Researcher: The target is an XRE family transcriptional regulator from Bacteroidota, possibly just one domain of it: MENTNRNFRSSIYAKDIANITGKSVKSAGRLIIKIKRDLGKDNHQILTINEFCKYMGLELKDILGSLNL

The starting binder is a nanobody: QVQLQESGGGLVQPGGSLRLSCAASGRTLRILVASWFRQAPGKEREFVAVANLEYNGTFYADSVQGRFTVSRDDAKNTVYLQMNSLKPEDTAVYYCAIRMEDDSGVESVYWGQGTQVTVSA

The predicted pose of the binder on its target:
């Protein structure tokens, strides 16, 4: 179940955002919470890479080098 | 044709203030998201601030929270970064990234070329 979803790399996690933003994992976690709230997502739902990019005004190509996929 | 022009950088003493501008010119487009990044010599680019205008949301890096403010002037199609209480560690080239929507609903992201901010005694 979970392993199949991780193989597609659609999720973005606090450590990814920390790498992209140059900030702490704690600060990145707060950003995830903020974005999910604004998007109307529940705490249990994942944040996707596409949602993060759209929220931040970025394209995937802008962050590819920072993602550990 | 849309072009971004950044301005407002310069040399300032610690504790001083600067206001950066990122102006879009050309056809009138709707700004959806505005972000600011910065890059100091020898360091990776880092996030500074975002204003998501669709959700009326803002978020700031911890290092600038309470000192920097993102704003906009819709009539001028311009986004601003007000930087107060500047510190030497704020020295960097500052870049804006703006997601805009054209008349057909097509969204594109544009980056500015950067403006230098130097904070030194």
């Amino acid at each position: 179940m979970e392993n199949t979803n991780r193989n597609f790399r659609s999720s973005i996690y606090a450590k990814d955002i920390a790498n992209i933003t140059g900030k702490s994992v704690k600060s990145a976690g707060r950003l995830i919470i903020k974005i999910k709230r604004d998007l109307g997502k529940d705490n249990h739902q994942i944040l996707t890479i596409n949602e993060f990019c759209k929220y931040m005004g970025l394209e995937l190509k802008d962050i590819l080098g920072s993602l550990n996929l | 044709q849309v072009q971004l022009q950044e301005s407002g950088g310069g040399l300032v003493q610690p504790g001083g203030s600067l206001r950066l501008s990122c102006a879009a010119s050309g056809r009138t487009l709707r700004i959806l998201v505005a972000s600011w990044f910065r890059q100091a010599p020898g360091k990776e680019r880092e996030f500074v601030a975002v204003a998501n205008l669709e959700y009326n949301g803002t978020f700031y890096a911890d290092s600038v929270q309470g000192r920097f403010t993102v704003s906009r002037d819709d009539a001028k199609n311009t986004v601003y970064l007000q930087m107060n209480s500047l510190k030497p560690e704020d020295t960097a080239v500052y870049y804006c990234a703006i997601r805009m929507e054209d008349d057909s609903g097509v969204e594109s992201v544009y980056w500015g070329q950067g403006t230098q901010v130097t904070v030194s005694a």

Where does it sit?

Modeller: Across helices and loops, including target Thr21, Lys23, Arg30 to Leu39, and Lys54 to Asp62. Its three CDR loops and its framework all make contact, and numbering is sequential along each chain. Every structure and outcome here is computed, with none measured in an assay. Each mutant is compared with the template, the best design so far.

Researcher: Binder Phe59 in CDR2 rests against target Leu31. What is the expected affinity change for phenylalanine 59 to aspartate?

Modeller: An increase, and this becomes the template. Asp59 still touches Leu31 and forms salt bridges with target Lys23 and Lys34, while binder Thr58 gains a backbone hydrogen bond to Lys34. A negative charge probably suits this lysine-flanked patch.

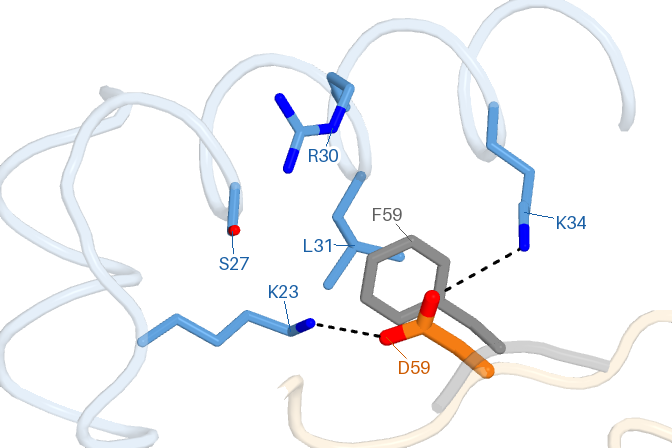
Phenylalanine 59 to aspartate near target Lys23, Leu31 and Lys34, with the old side chain gray, the new one orange and target residues blue. Here and below, any dashes link polar atoms that lie close in one sampled model; the discussion ignores those that don't recur across predictions.

Researcher: Binder Gly57 grazes target Asp38 and Tyr55, Thr58 has that backbone bond, and Arg99 in CDR3 lies against target Lys54. Are glycine 57 to proline, threonine 58 to valine and arginine 99 to serine together likely to hurt the interaction?

Modeller: Yes, likely badly. The mutant cannot be placed on the target with confidence, so there are no contacts to interpret. Proline may strain the loop, but no single replacement can be blamed.

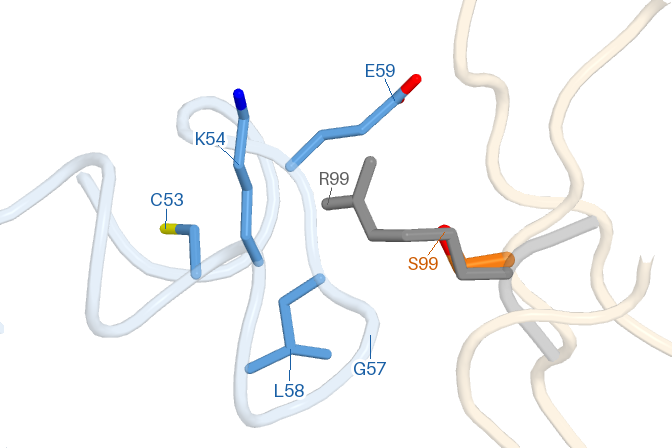
Arginine 99 to serine, with target Lys54, Gly57 and Leu58.

Researcher: Take glycine 57 to serine alone, at that same light contact. What is the predicted consequence for binding?

Modeller: None. Ser57 adds a hydrogen bond to target Tyr55, which may only repay the cost of taking both groups away from water. The template stays.

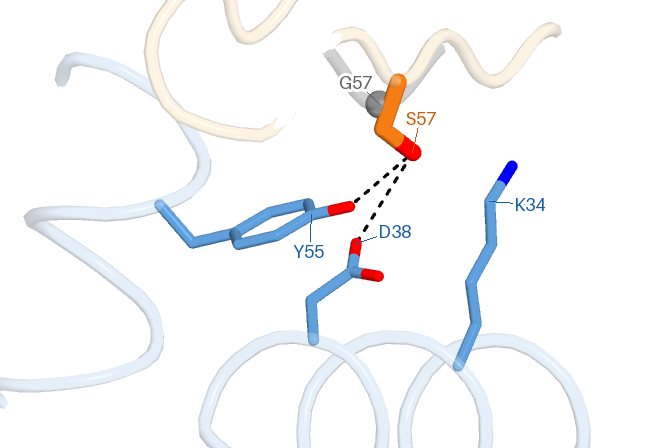
Glycine 57 to serine, with target Lys34, Asp38 and Tyr55.

Researcher: Is arginine 99 to lysine, at the contact with target Lys54, likely to make the binder stickier?

Modeller: No, likely far less sticky. Lys99 lies against target Gly57 instead. Binder Trp111 loses its hydrogen bond to target Asp62, although the binder's own Asp62 gains one to the backbone of target Ser24. Since the charge is unchanged, arginine's reach and broad, flat tip probably matter.

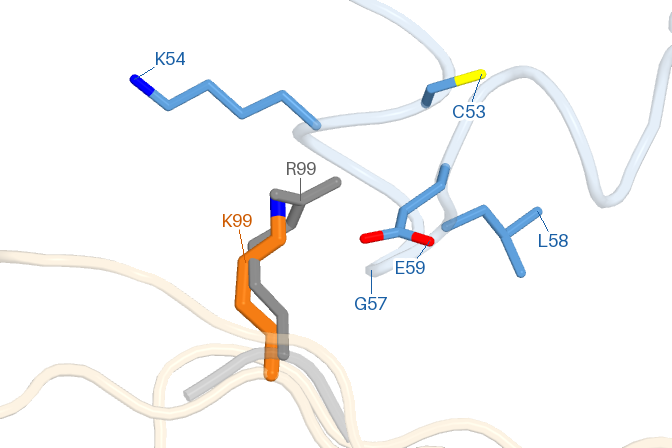
Arginine 99 to lysine, with target Lys54, Gly57 and Leu58.

Researcher: Binder Glu107 in CDR3 only brushes target Lys54. With glutamate 107 to isoleucine, how would the binder fare?

Modeller: Likely on par with the template, which stays. Ile107 makes no lasting contact, so the glutamate apparently contributes little.

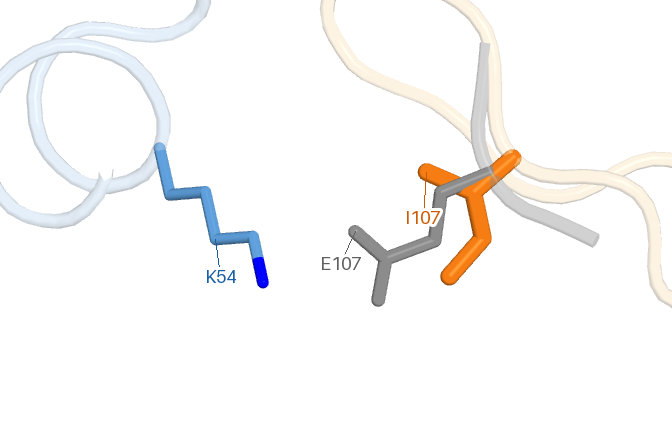
Glutamate 107 to isoleucine, with target Lys54.

Researcher: Binder Asp59 pairs with the two lysines, while Gly57 and Glu107 touch only lightly. What affinity change is expected from glycine 57 to asparagine, aspartate 59 to tryptophan and glutamate 107 to glutamine?

Modeller: A decrease. Asn57 hydrogen-bonds to target Asp38, Trp59 lies against target Leu31 and Lys34, and Gln107 has no stable partner. Losing both salt bridges may outweigh the gains, but the three effects cannot be separated.

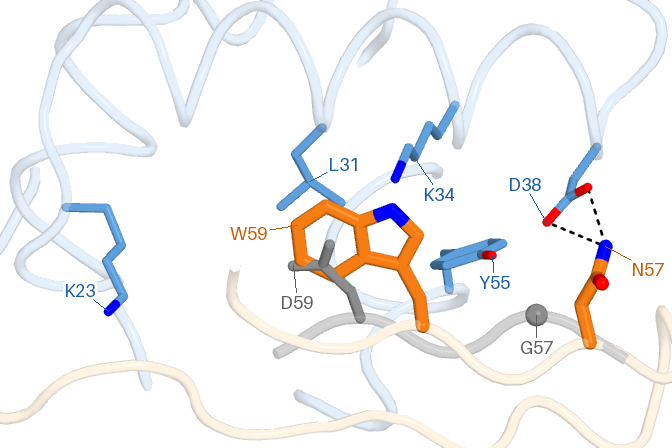
Aspartate 59 to tryptophan and glycine 57 to asparagine, with target Leu31, Lys34 and Asp38.

Researcher: Binder Val33 in CDR1 sits against target Tyr55, Met56 and Gly57. Is valine 33 to alanine likely to hurt?

Modeller: No, it should help, and it joins Asp59 in the template. Ala33 only skims target Lys54 through Gly57, and binder Arg99 now also contacts target Gly57. The smaller side chain may let this stretch settle closer to the binder.

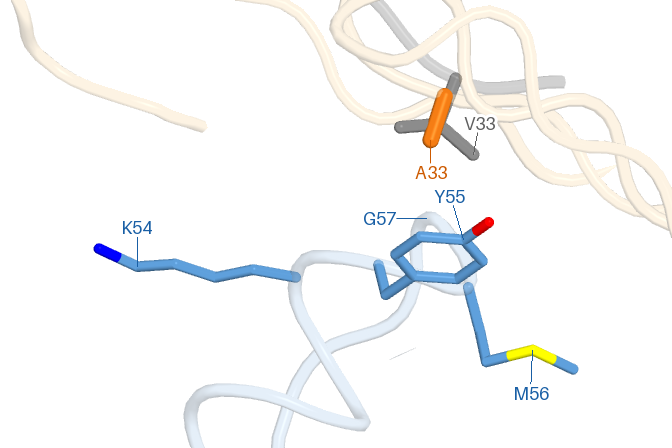
Valine 33 to alanine, with target Lys54, Tyr55, Met56 and Gly57.

Researcher: Binder Asn52 in CDR2 lies against target Tyr55 and hydrogen-bonds to its backbone. How would you sum up the predicted effect of asparagine 52 to glycine?

Modeller: A steep decline. Gly52 loses hold of the target, and the binder's Tyr55 loses contact with target Leu39 and Tyr55. Binder Val50 picks up target Tyr55, apparently without compensating. Asparagine probably both anchors the target backbone and positions the binder's tyrosine.

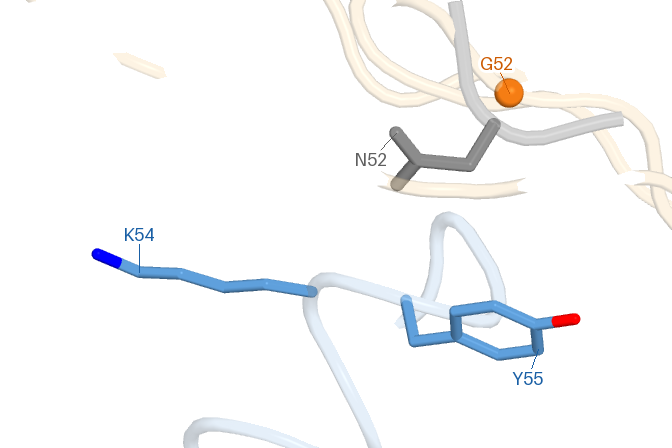
Asparagine 52 to glycine, with target Lys54 and Tyr55.

Researcher: Binder Thr28 in CDR1 has no persistent target contact. Is threonine 28 to serine likely to make it stickier?

Modeller: No, likely unchanged. Ser28 makes no regular contact either, as suits a position outside the interface. The template stays.

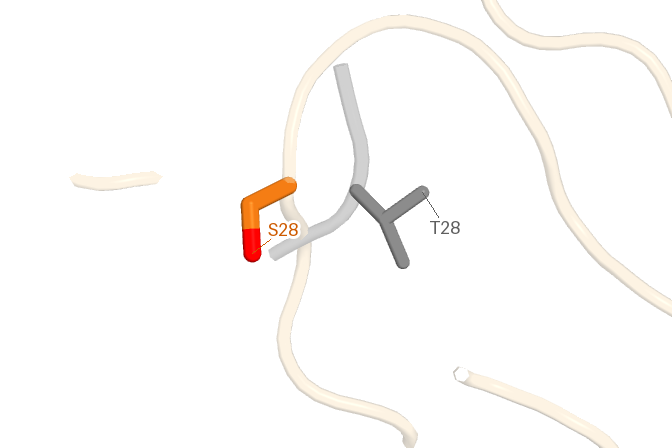
Threonine 28 to serine, with no target residue close enough to draw.

Researcher: In this template, binder Asp59 touches target Leu31 and has a salt bridge with Lys23 alone. How would aspartate 59 to methionine fare?

Modeller: Likely far worse than the template. Met59 contacts target Leu31 and Met56, but the salt bridge is gone. A flexible, nonpolar chain seems a poor exchange for it.

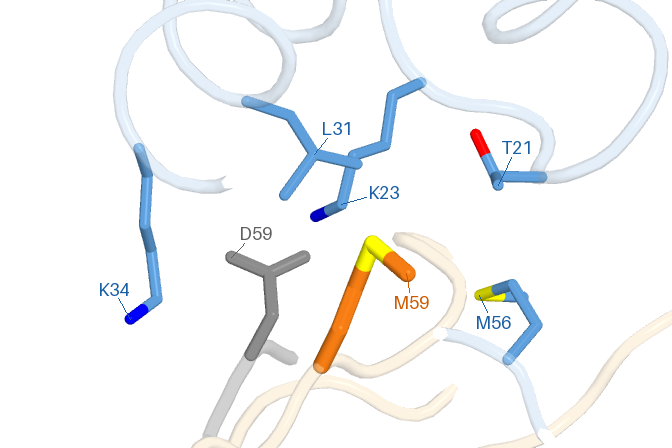
Aspartate 59 to methionine, with target Lys23, Leu31 and Met56.

Researcher: From those same contacts, what is the expected affinity change for aspartate 59 to asparagine?

Modeller: A decrease, though less severe. Asn59 keeps Leu31 and hydrogen-bonds to target Lys23, while binder Thr58 loses its bond to target Lys34. With the shape nearly preserved, aspartate's advantage over asparagine probably comes from its charge.

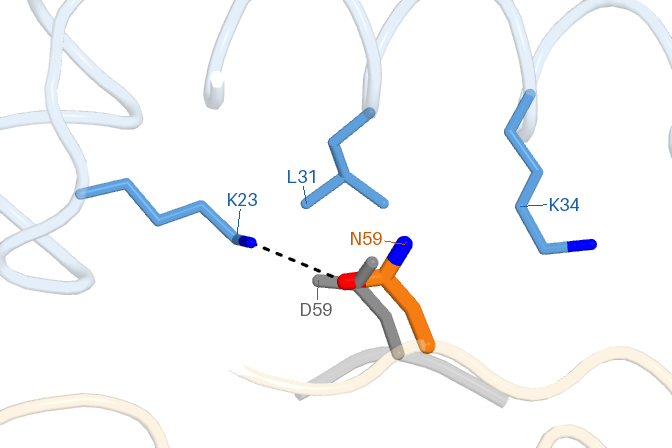
Aspartate 59 to asparagine, with target Lys23, Leu31 and Lys34.

Researcher: Binder Asn52 holds target Tyr55, Thr58 bonds to target Lys34, and Val109 in CDR3 covers target Gly57, Leu58 and Glu59. Are asparagine 52 to phenylalanine, threonine 58 to aspartate and valine 109 to asparagine likely to hurt?

Modeller: Yes, likely a great deal. Phe52 contacts target Leu39 and Tyr55, which the binder's Tyr55 gives up, and the backbone bond from position 52 disappears. Asp58 keeps the Lys34 bond. Asn109 bonds to the backbone of target Gly57 and Leu58, while binder Arg99 shifts its backbone partner from target Leu58 to Lys54. The losses around position 52 echo the glycine mutant, but any of the three could contribute.

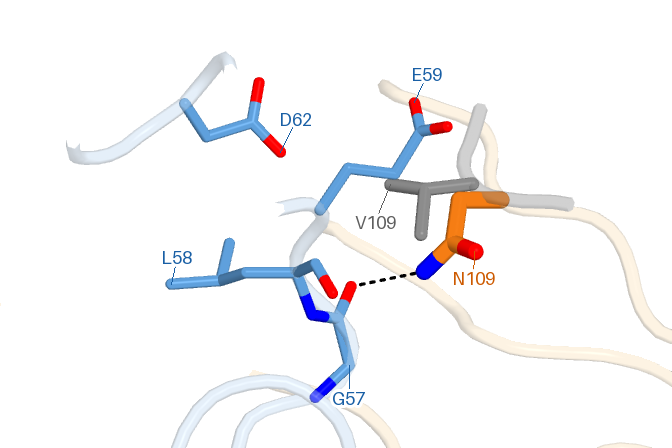
Valine 109 to asparagine, with target Gly57, Leu58 and Glu59.

Researcher: Binder Ser35 in CDR1 hydrogen-bonds to the backbone of target Met56. Briefly, what is predicted for serine 35 to glycine?

Modeller: A large decline. That bond vanishes, as does the one from binder Arg45 to the backbone of target Asp62, although binder Glu107 gains a salt bridge with target Lys54. The small hydroxyl probably satisfies a backbone group that would otherwise be buried unpaired.

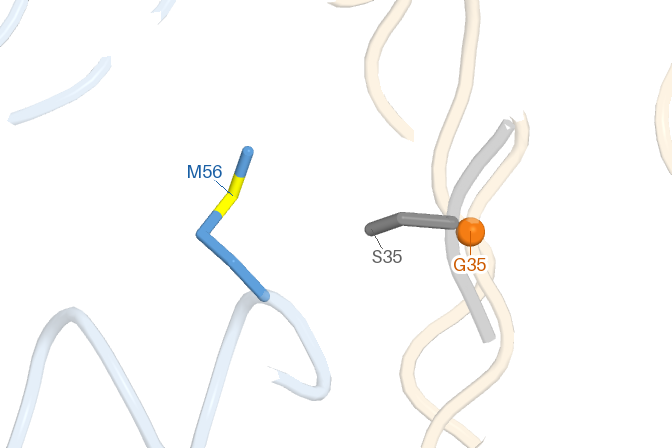
Serine 35 to glycine, with target Met56.

Researcher: Binder Val50 touches target Met56, Gly57 is still near target Asp38, and Arg99 contacts target Lys54 and Gly57 and bonds to the Leu58 backbone. Would valine 50 to leucine, glycine 57 to arginine and arginine 99 to glutamine make it stickier?

Modeller: No, likely much less sticky. Leu50 adds target Tyr55, and binder Arg57 and Glu107 form salt bridges with target Asp38 and Lys54, respectively. But Gln99 retains only target Gly57, and binder Thr58 loses its Lys34 bond. Losing Arg99 is a plausible cause, given the lysine mutant, though it is not isolated here.

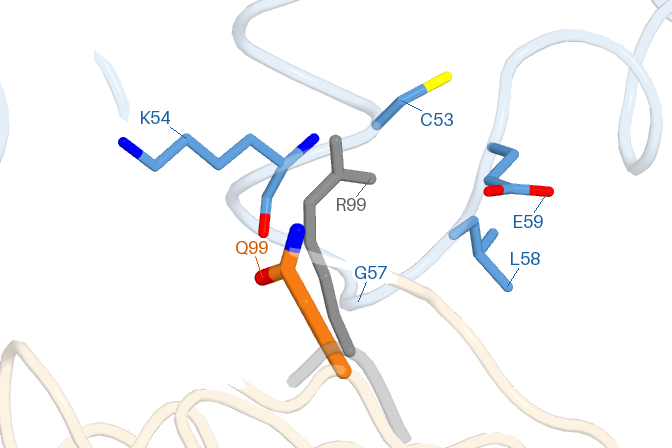
Arginine 99 to glutamine, with target Lys54, Gly57 and Leu58.

Researcher: Binder Ile98 in CDR3 scarcely reaches target Gly57. How would isoleucine 98 to valine compare?

Modeller: Likely level with the template, which stays. Val98 makes the same faint contact, so the missing methyl group seems unimportant.

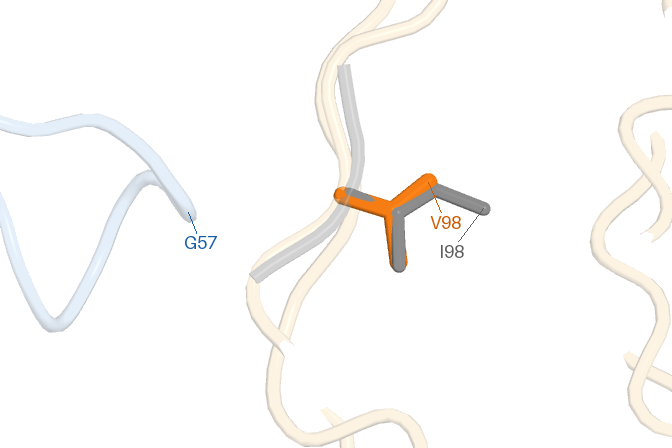
Isoleucine 98 to valine, with target Gly57.

Researcher: Binder Gly57 grazes target Asp38 and Tyr55, Asp59 contacts target Lys23 and Leu31, and Met100 has no consistent partner. What affinity change is expected from glycine 57 to serine, aspartate 59 to phenylalanine and methionine 100 to isoleucine?

Modeller: An increase, and all three enter the template. Ser57 bonds to target Asp38, Phe59 spreads over target Arg30, Leu31 and Lys34, and Ile100 stays off the interface. Binder Glu46 takes over the salt bridge with target Lys23, though binder Arg38 brings a like charge near it. Hydrogen bonds from binder Arg45, Thr58 and Tyr60 are lost. With Lys23 paired elsewhere, a ring against leucine and the long stems of arginine and lysine may become favorable. Still, no one replacement can take the credit.

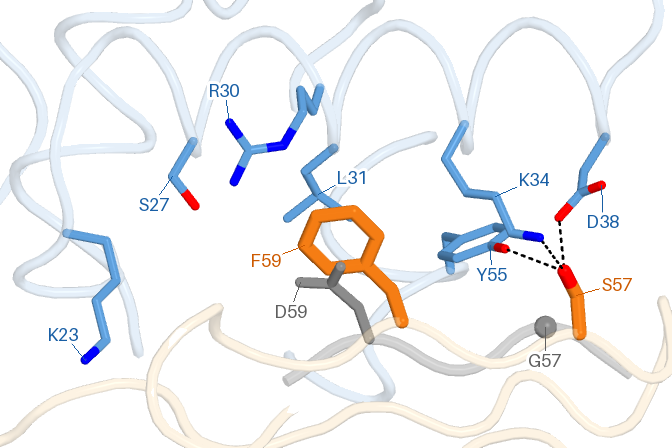
Aspartate 59 to phenylalanine and glycine 57 to serine, with target Lys23, Arg30, Leu31, Lys34 and Asp38.

Researcher: Which design is best overall?

Modeller: That one, with a confidently modelled interface and far better predicted binding than the start. It carries Ala33, Ser57 and Ile100, with the original Phe59 restored: QVQLQESGGGLVQPGGSLRLSCAASGRTLRILAASWFRQAPGKEREFVAVANLEYNSTFYADSVQGRFTVSRDDAKNTVYLQMNSLKPEDTAVYYCAIRIEDDSGVESVYWGQGTQVTVSA

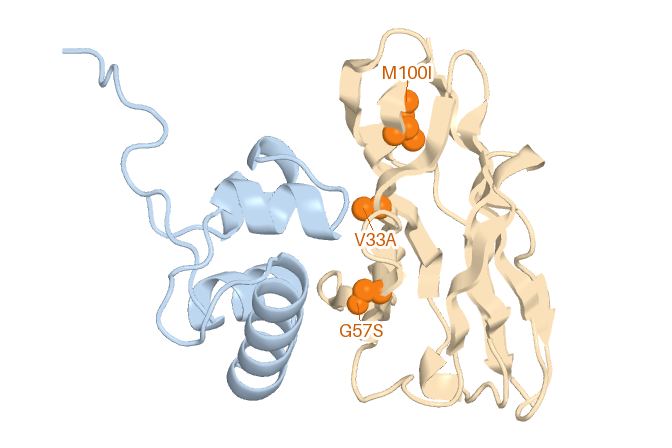
The whole final complex, with the target pale blue, the binder pale orange and side chains that differ from the start as orange spheres.

Researcher: What does this target want from a binder?

Modeller: The predictions favor polar side chains that reach the backbone of target Tyr55, Met56 and Leu58, namely binder Asn52, Ser35 and Arg99, with a small alanine nearby at 33. Nonpolar contacts surround them: binder Phe47 and Val50 on target Met56, Phe37, Val109 and Trp111 on target Leu58, and the binder's Tyr55 on target Leu39 and Tyr55. Those are seen in the models but not tested singly.

They also favor an acidic partner for target Lys23, either binder Asp59 or Glu46, the latter seen with Phe59 and Ser57. Conservative replacements at binder 28 and 98 matter little, as does isoleucine at 107. The predictions argue against glycine at 35 or 52, replacing Arg99 even with lysine, and exchanging Asp59 alone for methionine or asparagine.